Engineer: The site on our target, small ribosomal subunit protein mS25 from Neoptera, is mostly strand surface, with greasy and aromatic side chains lying among charged ones. How does a nanobody cover the nonpolar part while accommodating the charges?

The target sequence is: MPFMKGKAPIRRTLRYLEAGGLILKERVKVFCVNYNVFGDHHKGARDFVFWHLPQIQYKNPSVQVVTLTNMTPSPYITCFFDTGERMLIDIDSKTKEEVHAHLKKVICKSEYVTHLTPHTIINFP

The starting nanobody, numbered sequentially along its chain, is: QVQLQESGGGLVQPGGSLRLSCAASGSTLSIYIVGWYRQPPGKQREWVATILPNGNSFYADSVKGRFAISRDNAKNTVYLQMNDLKPEDTAVYYCNALQGSRESWGQGTQVTVSS

Here is the predicted structure of the unmutated complex.
């Protein structure tokens, strides 16, 4: 339980975790959010980590969800696939809603799979 | 811009061990995602292991339980401990450092596993 108050899980937290979140593509193995605890252009990333990241972890129990703080001038998400391939998602100056909506389009299961390769996957040289 | 230099490769018998080093200069590795990749003879380069700045690590299935990636920030170096080596581990091993969109590769070190 990422959110606790007193001796019992907060009912908002349980209901909140079940009601939301994103279902990531099955090949995603690590979901890493890099952001700073200060700075206005990191605010959307901080809010996303606080409000939405727990829902993502709850809905994707096989994915390793990681936060890295105070290591970058601008915030980003790195997704690692089962092949070792990586996708970088720029979230600089985005709101938590914009981050959530973008992730839904590019890294989540859908009826139509969008090609991700040309600009967001870092391949071997 | 970080520069990477691999070392520690060589010839080893099956079942043997080697420790590869990826020494960095020009910047500290402590904030980089660092990975080891390998290119077997006549094959495409493949991922081996990754270590995050917080120390979390993960491995390709083919090396899990035999290889261990580690980070020594004081020496600005990442290691790959390779145990129980097999002929199929024969490859040029490359170190990769990533921060955001910035990516650096080393020049590679040859590992040969044969009797």
């Amino acid at each position: 339980m990422p959110f606790m108050k007193g001796k019992a899980p907060i009912r908002r937290t349980l209901r909140y975790l079940e009601a939301g979140g994103l279902i990531l593509k099955e090949r995603v193995k690590v979901f890493c959010v890099n952001y700073n605890v200060f700075g206005d252009h990191h605010k959307g990333a901080r809010d996303f980590v606080f409000w939405h990241l727990p829902q993502i972890q709850y809905k994707n129990p096989s994915v390793q969800v990681v936060t890295l703080t105070n290591m970058t001038p601008s915030p980003y998400i790195t997704c690692f696939f089962d092949t070792g391939e990586r996708m970088l998602i720029d979230i600089d100056s985005k709101t938590k809603e914009e981050v959530h909506a973008h992730l839904k389009k590019v890294i989540c299961k859908s009826e139509y799979v969008t090609h991700l390769t040309p600009h967001t996957i870092i391949n071997f040289p | 811009q970080v520069q990477l230099q691999e070392s520690g490769g060589g010839l080893v018998q099956p079942g043997g061990s080697l420790r590869l080093s990826c020494a960095a200069s020009g910047s500290t590795l402590s904030i980089y995602i660092v990975g080891w990749y390998r290119q077997p003879p006549g094959k495409q380069r493949e991922w081996v292991a990754t270590i995050l700045p917080n120390g979390n690590s993960f491995y390709a299935d083919s090396v899990k339980g035999r290889f261990a990636i580690s980070r020594d920030n004081a020496k600005n170096t990442v290691y790959l401990q390779m145990n129980d080596l097999k002929p199929e581990d024969t490859a040029v091993y490359y170190c990769n450092a990533l921060q955001g969109s910035r990516e650096s590769w080393g020049q590679g070190t040859q590992v040969t596993v044969s009797s």

Analyst: We can compare each round of replacements with the template, meaning the best design so far. All structures and outcomes here are predicted, and none is measured.

Engineer: The first round is F58Y in CDR2, where the binder's phenylalanine rests against target V30 and F80.

Analyst: Computed binding goes down sharply, and the complex has no reliable modelled arrangement. Tyrosine adds only a hydroxyl, so this nonpolar spot may have no room or hydrogen-bond partner for it.

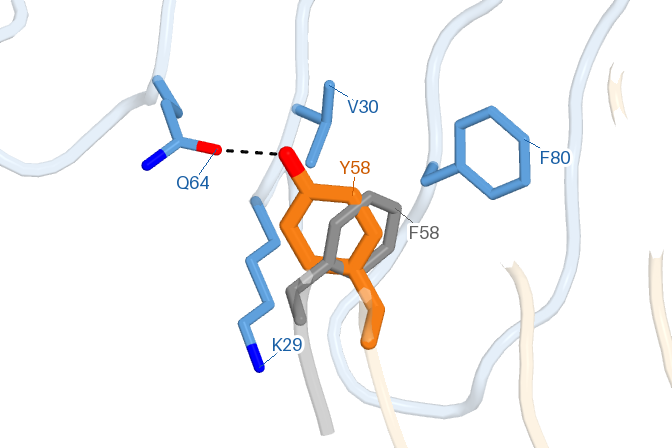
F58Y, with the old side chain gray, the new one orange, and target K29, V30, Q64 and F80 blue. Only one of the repeated predictions is pictured each time, with dashes for its possible hydrogen bonds; the description keeps to bonds found in a majority of the models.

Engineer: What about N54D with L98M? Binder N54 in CDR2 touches target L68, and binder L98 in CDR3 lies against target R86.

Analyst: Computed binding holds about level, so the template stays. The aspartate keeps the L68 contact, and the methionine reaches target L88 as well as R86. Elsewhere, binder I33 meets target T78, binder T50 meets target F80, and binder E103 hydrogen-bonds to target H119. These extra contacts bring no clear benefit.

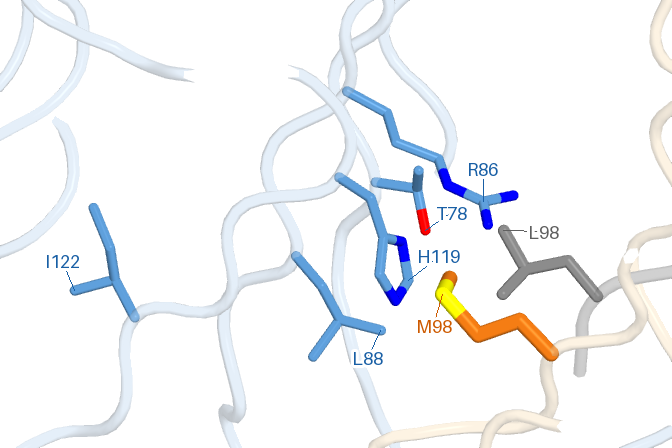
L98M beside target T78, R86 and L88.

Engineer: And N54W alone, at that same contact with target L68?

Analyst: That sends computed binding far down. No dependable placement emerges, but the bulky indole may be too large to fit there.

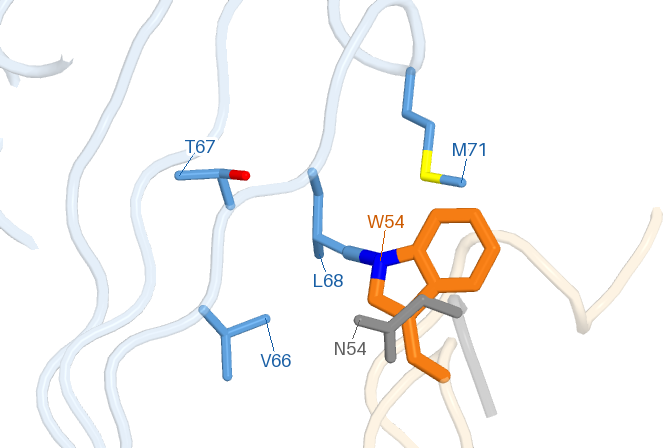
N54W with target V66, T67, L68 and M71.

Engineer: Next come N54K and N56L. The first asparagine touches target L68, while the second, also in CDR2, only grazes target Q64 and V66.

Analyst: There is no real change in computed binding, and neither is kept. The lysine still touches L68 and hydrogen-bonds to the backbone of target T67, while the leucine rests on target Q64. Binder position 54 seems to accept either charge, at least in these pairings.

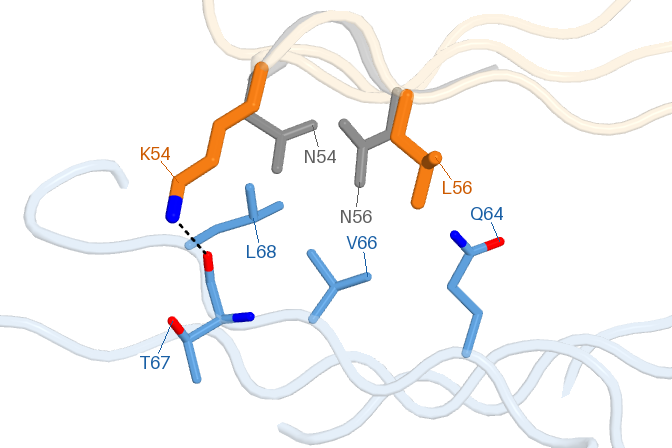
N54K and N56L with target Q64, V66, T67 and L68.

Engineer: In CDR3, the backbone of G100 hydrogen-bonds to target Y76, and E103 forms a salt bridge with target R86. What do G100L and E103H do?

Analyst: Computed binding goes down. The leucine lies against Y76 in place of the hydrogen bond, and the histidine finds no lasting partner. Losing either polar interaction could be responsible, and the pair does not separate them.

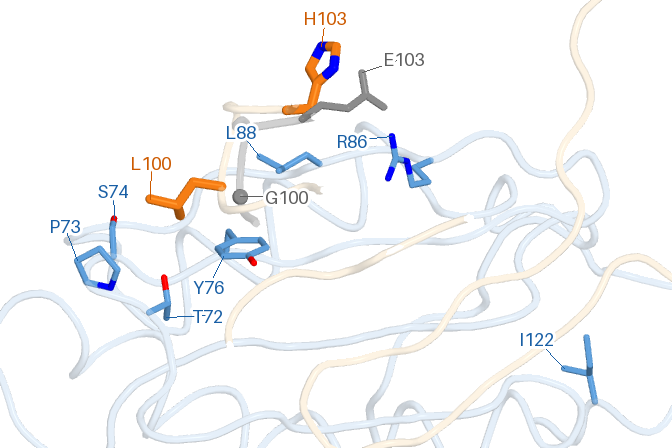
G100L and E103H with target residues including Y76, R86 and L88.

Engineer: Binder N96, also in CDR3, hydrogen-bonds to target R86. How does N96W fare?

Analyst: It takes computed binding down and leaves the binder's placement uncertain. Tryptophan can stack on arginine, but here it may simply crowd a spot suited to a small polar group.

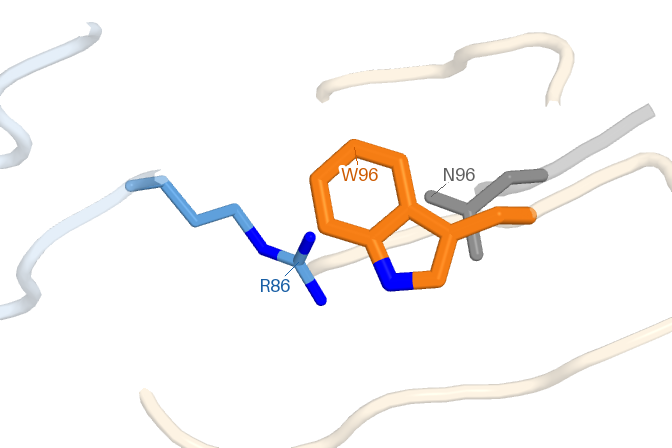
N96W beside target R86.

Engineer: What of I31T in CDR1, where the isoleucine just brushes target M71?

Analyst: Computed binding is essentially unchanged, and the template keeps isoleucine. The threonine settles against M71, which suggests that this contact counts for little.

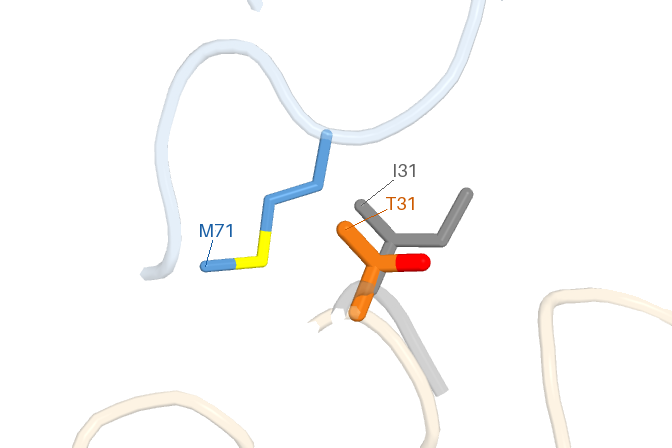
I31T beside target M71.

Engineer: Now take N54S with L98I, changing the residues that touch target L68 and R86, respectively.

Analyst: Computed binding drops steeply, with no trustworthy structure to explain it. Serine may be too short, or isoleucine's branch near the backbone may fit poorly, but neither can be singled out.

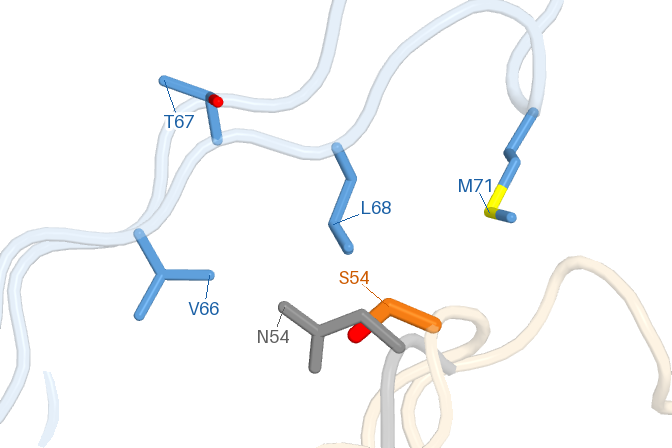
N54S with target V66, T67, L68 and M71.

Engineer: Suppose the leucine against target R86 changes alone, as L98F.

Analyst: Computed binding goes up, and this becomes the template. The phenylalanine keeps R86 and also reaches target T78 and F80, while binder Q99 gains contact with target T72. A flat ring probably suits the space between an arginine and another aromatic ring, since it can lie against both.

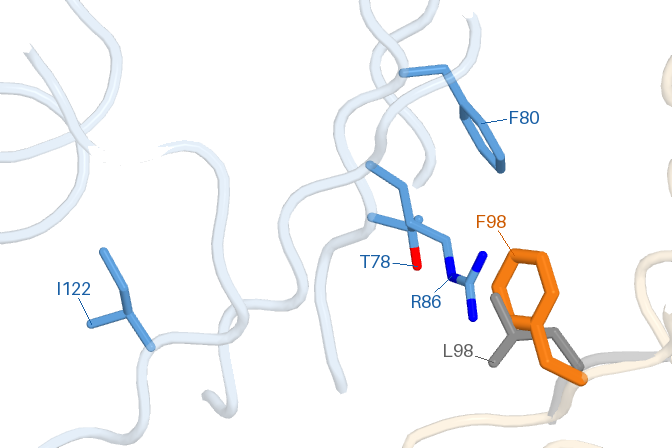
L98F with target T78, F80, R86 and I122.

Engineer: On that template, what does P53I do? This CDR2 proline sits against target L68 and M71.

Analyst: Down goes computed binding, by a wide margin, and no convincing arrangement remains. Isoleucine is also nonpolar, so the proline may matter for its compact shape or its restraint on the loop.

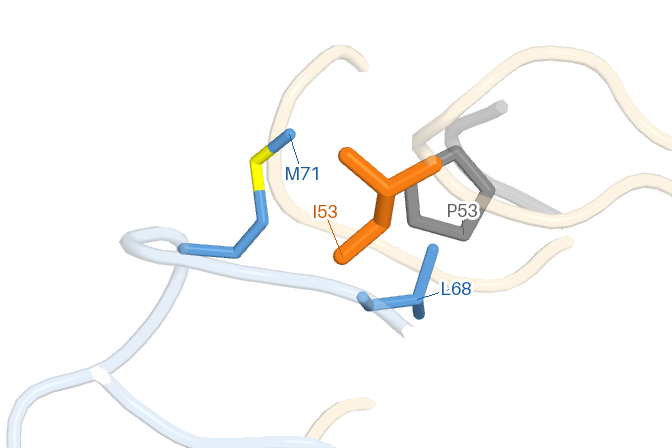
P53I beside target L68 and M71.

Engineer: The next round pairs I31T with L52F. The isoleucine skims target M71, and the CDR2 leucine contacts target V66 and F80.

Analyst: Together they bring computed binding down. The threonine touches M71, and the new ring adds target V30 and C32 to the leucine's contacts. However, hydrogen bonds are lost from binder N56 to target Q64 and from binder Q99 to the M71 backbone. Since I31T was neutral earlier, suspicion falls on the ring.

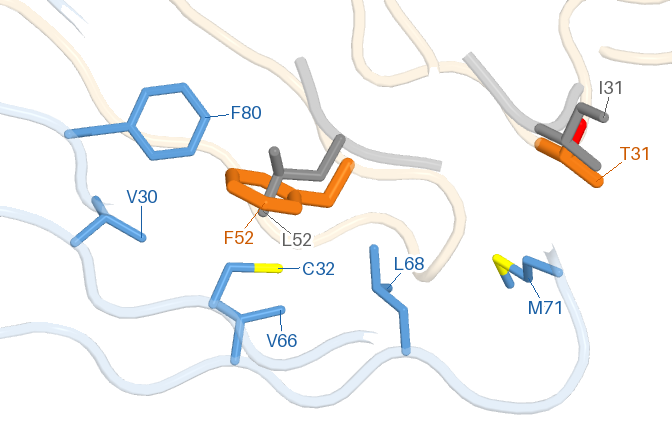
L52F and I31T with target V30, C32, V66, M71 and F80.

Engineer: How about N56T with F58D? In the template, binder N56 hydrogen-bonds to target Q64, and binder F58 covers target V30 and F80.

Analyst: Computed binding goes a long way down. The threonine hardly reaches target Q64 and V66, and the aspartate trades the ring's contacts for a salt bridge with target K29. Binder Y37 gains a hydrogen bond to target R86, and binder L52 meets target C32. Taken with F58Y, this suggests that a wholly nonpolar ring matters, though N56T may share the blame.

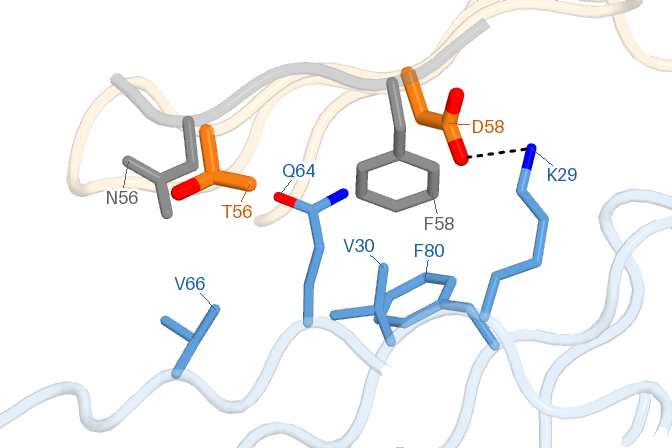
F58D and N56T with target K29, V30, Q64, V66 and F80.

Engineer: Then consider L52V with F98L. The leucine touches target V66 and F80, and the phenylalanine spans target T78, F80 and R86.

Analyst: The fall in computed binding is large. The valine only grazes V66, and the restored leucine holds only R86. Binder F58 loses target F80, binder N56 its bond to target Q64, and binder Q99 its contact with target T72. New contacts from binder Y37, T50 and F58 to target R86, F80 and Q64, respectively, do not compensate. Shrinking both side chains probably leaves F80 poorly covered.

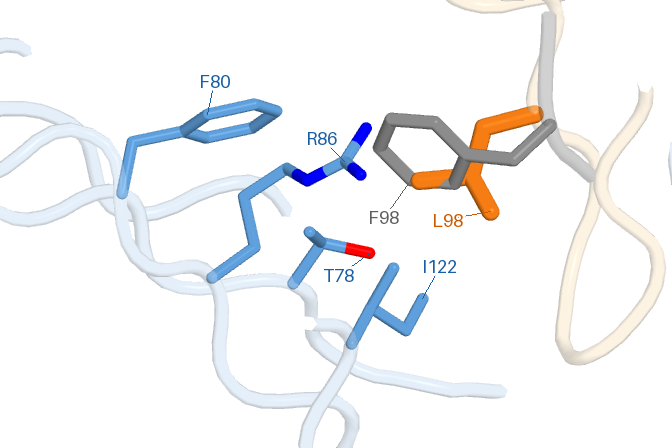
F98L with target T78, F80, R86 and I122.

Engineer: What does L52F do by itself, replacing that leucine on target V66 and F80?

Analyst: Computed binding goes down, so the ring is unfavorable even without I31T. It again adds target V30 and C32, and binder Y37 hydrogen-bonds to target R86, but the bond from binder N56 to target Q64 is again lost. The extra bulk may nudge CDR2 out of position.

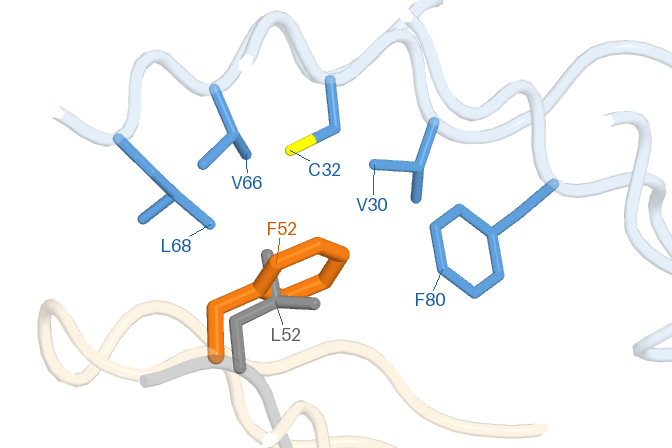
L52F with target V30, C32, V66, L68 and F80.

Engineer: Binder S101 in CDR3 scarcely reaches target L88. What happens with S101T?

Analyst: Computed binding stays about where it was, and the template is unchanged. The threonine makes the same glancing contact, so one more methyl group apparently adds too little reach.

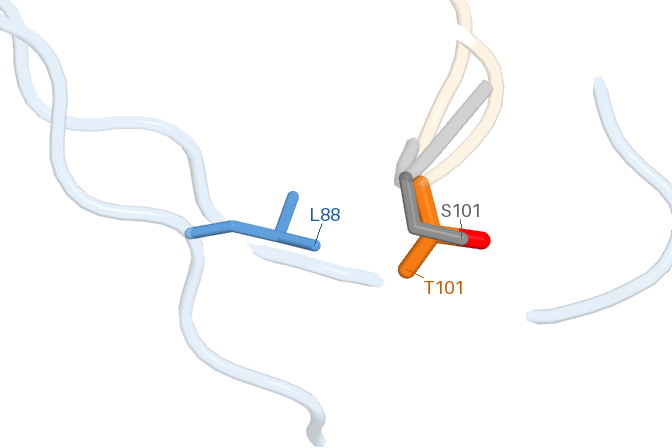
S101T beside target L88.

Engineer: And I33T with S101Y? The CDR1 isoleucine rests on target F80, and the serine is the one brushing target L88.

Analyst: This pair moves computed binding up, and both enter the template. The threonine keeps the F80 contact, while the tyrosine lies against L88. Binder F58 also gains target K29, and binder Q99 loses target T72. Covering the leucine with a ring is a plausible cause, but neither replacement appears alone, so the credit belongs to the pair.

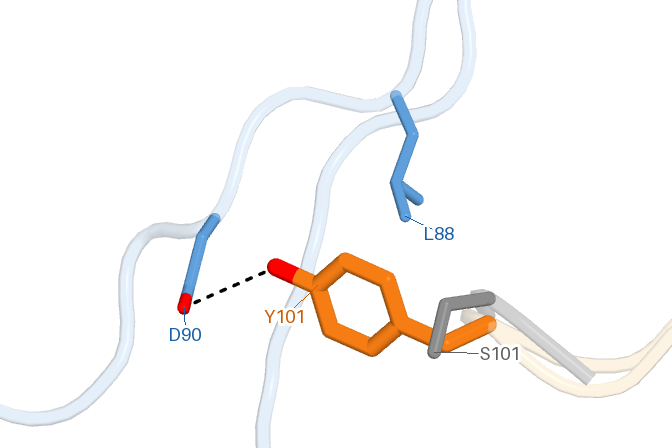
S101Y beside target L88 and D90.

Engineer: Which design comes out best overall?

Analyst: The one carrying I33T, L98F and S101Y. Its computed binding is far above that of the start, and its interface is predicted with confidence.

Its sequence is: QVQLQESGGGLVQPGGSLRLSCAASGSTLSIYTVGWYRQPPGKQREWVATILPNGNSFYADSVKGRFAISRDNAKNTVYLQMNDLKPEDTAVYYCNAFQGYRESWGQGTQVTVSS

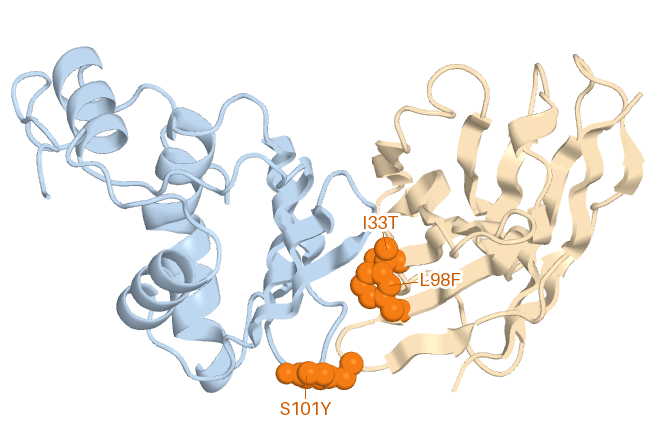
The whole final complex, with the target pale blue, the binder pale orange, and the I33T, L98F and S101Y side chains as orange spheres.

Engineer: So what does this target want from a binder?

Analyst: The predictions favor closely fitted cover around target F80, from phenylalanines at binder positions 58 and 98 and leucine at 52, with threonine acceptable at 33. They favor proline at binder position 53, against target L68 and M71, and tyrosine at 101 over target L88, at least alongside I33T. The binder's framework W47 also lies against target K29 and D82 through G84, though no round probes it.

The favored design keeps its polar links as well: binder E103 to target R86, the backbone of binder G100 to target Y76, and binder Q99 to the backbone of target M71.

On the binder, the predictions argue against polar groups at 58, tryptophan at 54 or 96, isoleucine at 53, phenylalanine at 52, and shrinking 52 and 98 together. The pairs N54S with L98I and G100L with E103H are also disfavored. Added contacts alone are a poor guide, and computed binding seems to benefit when they leave the cover on target F80 and the surrounding hydrogen bonds intact.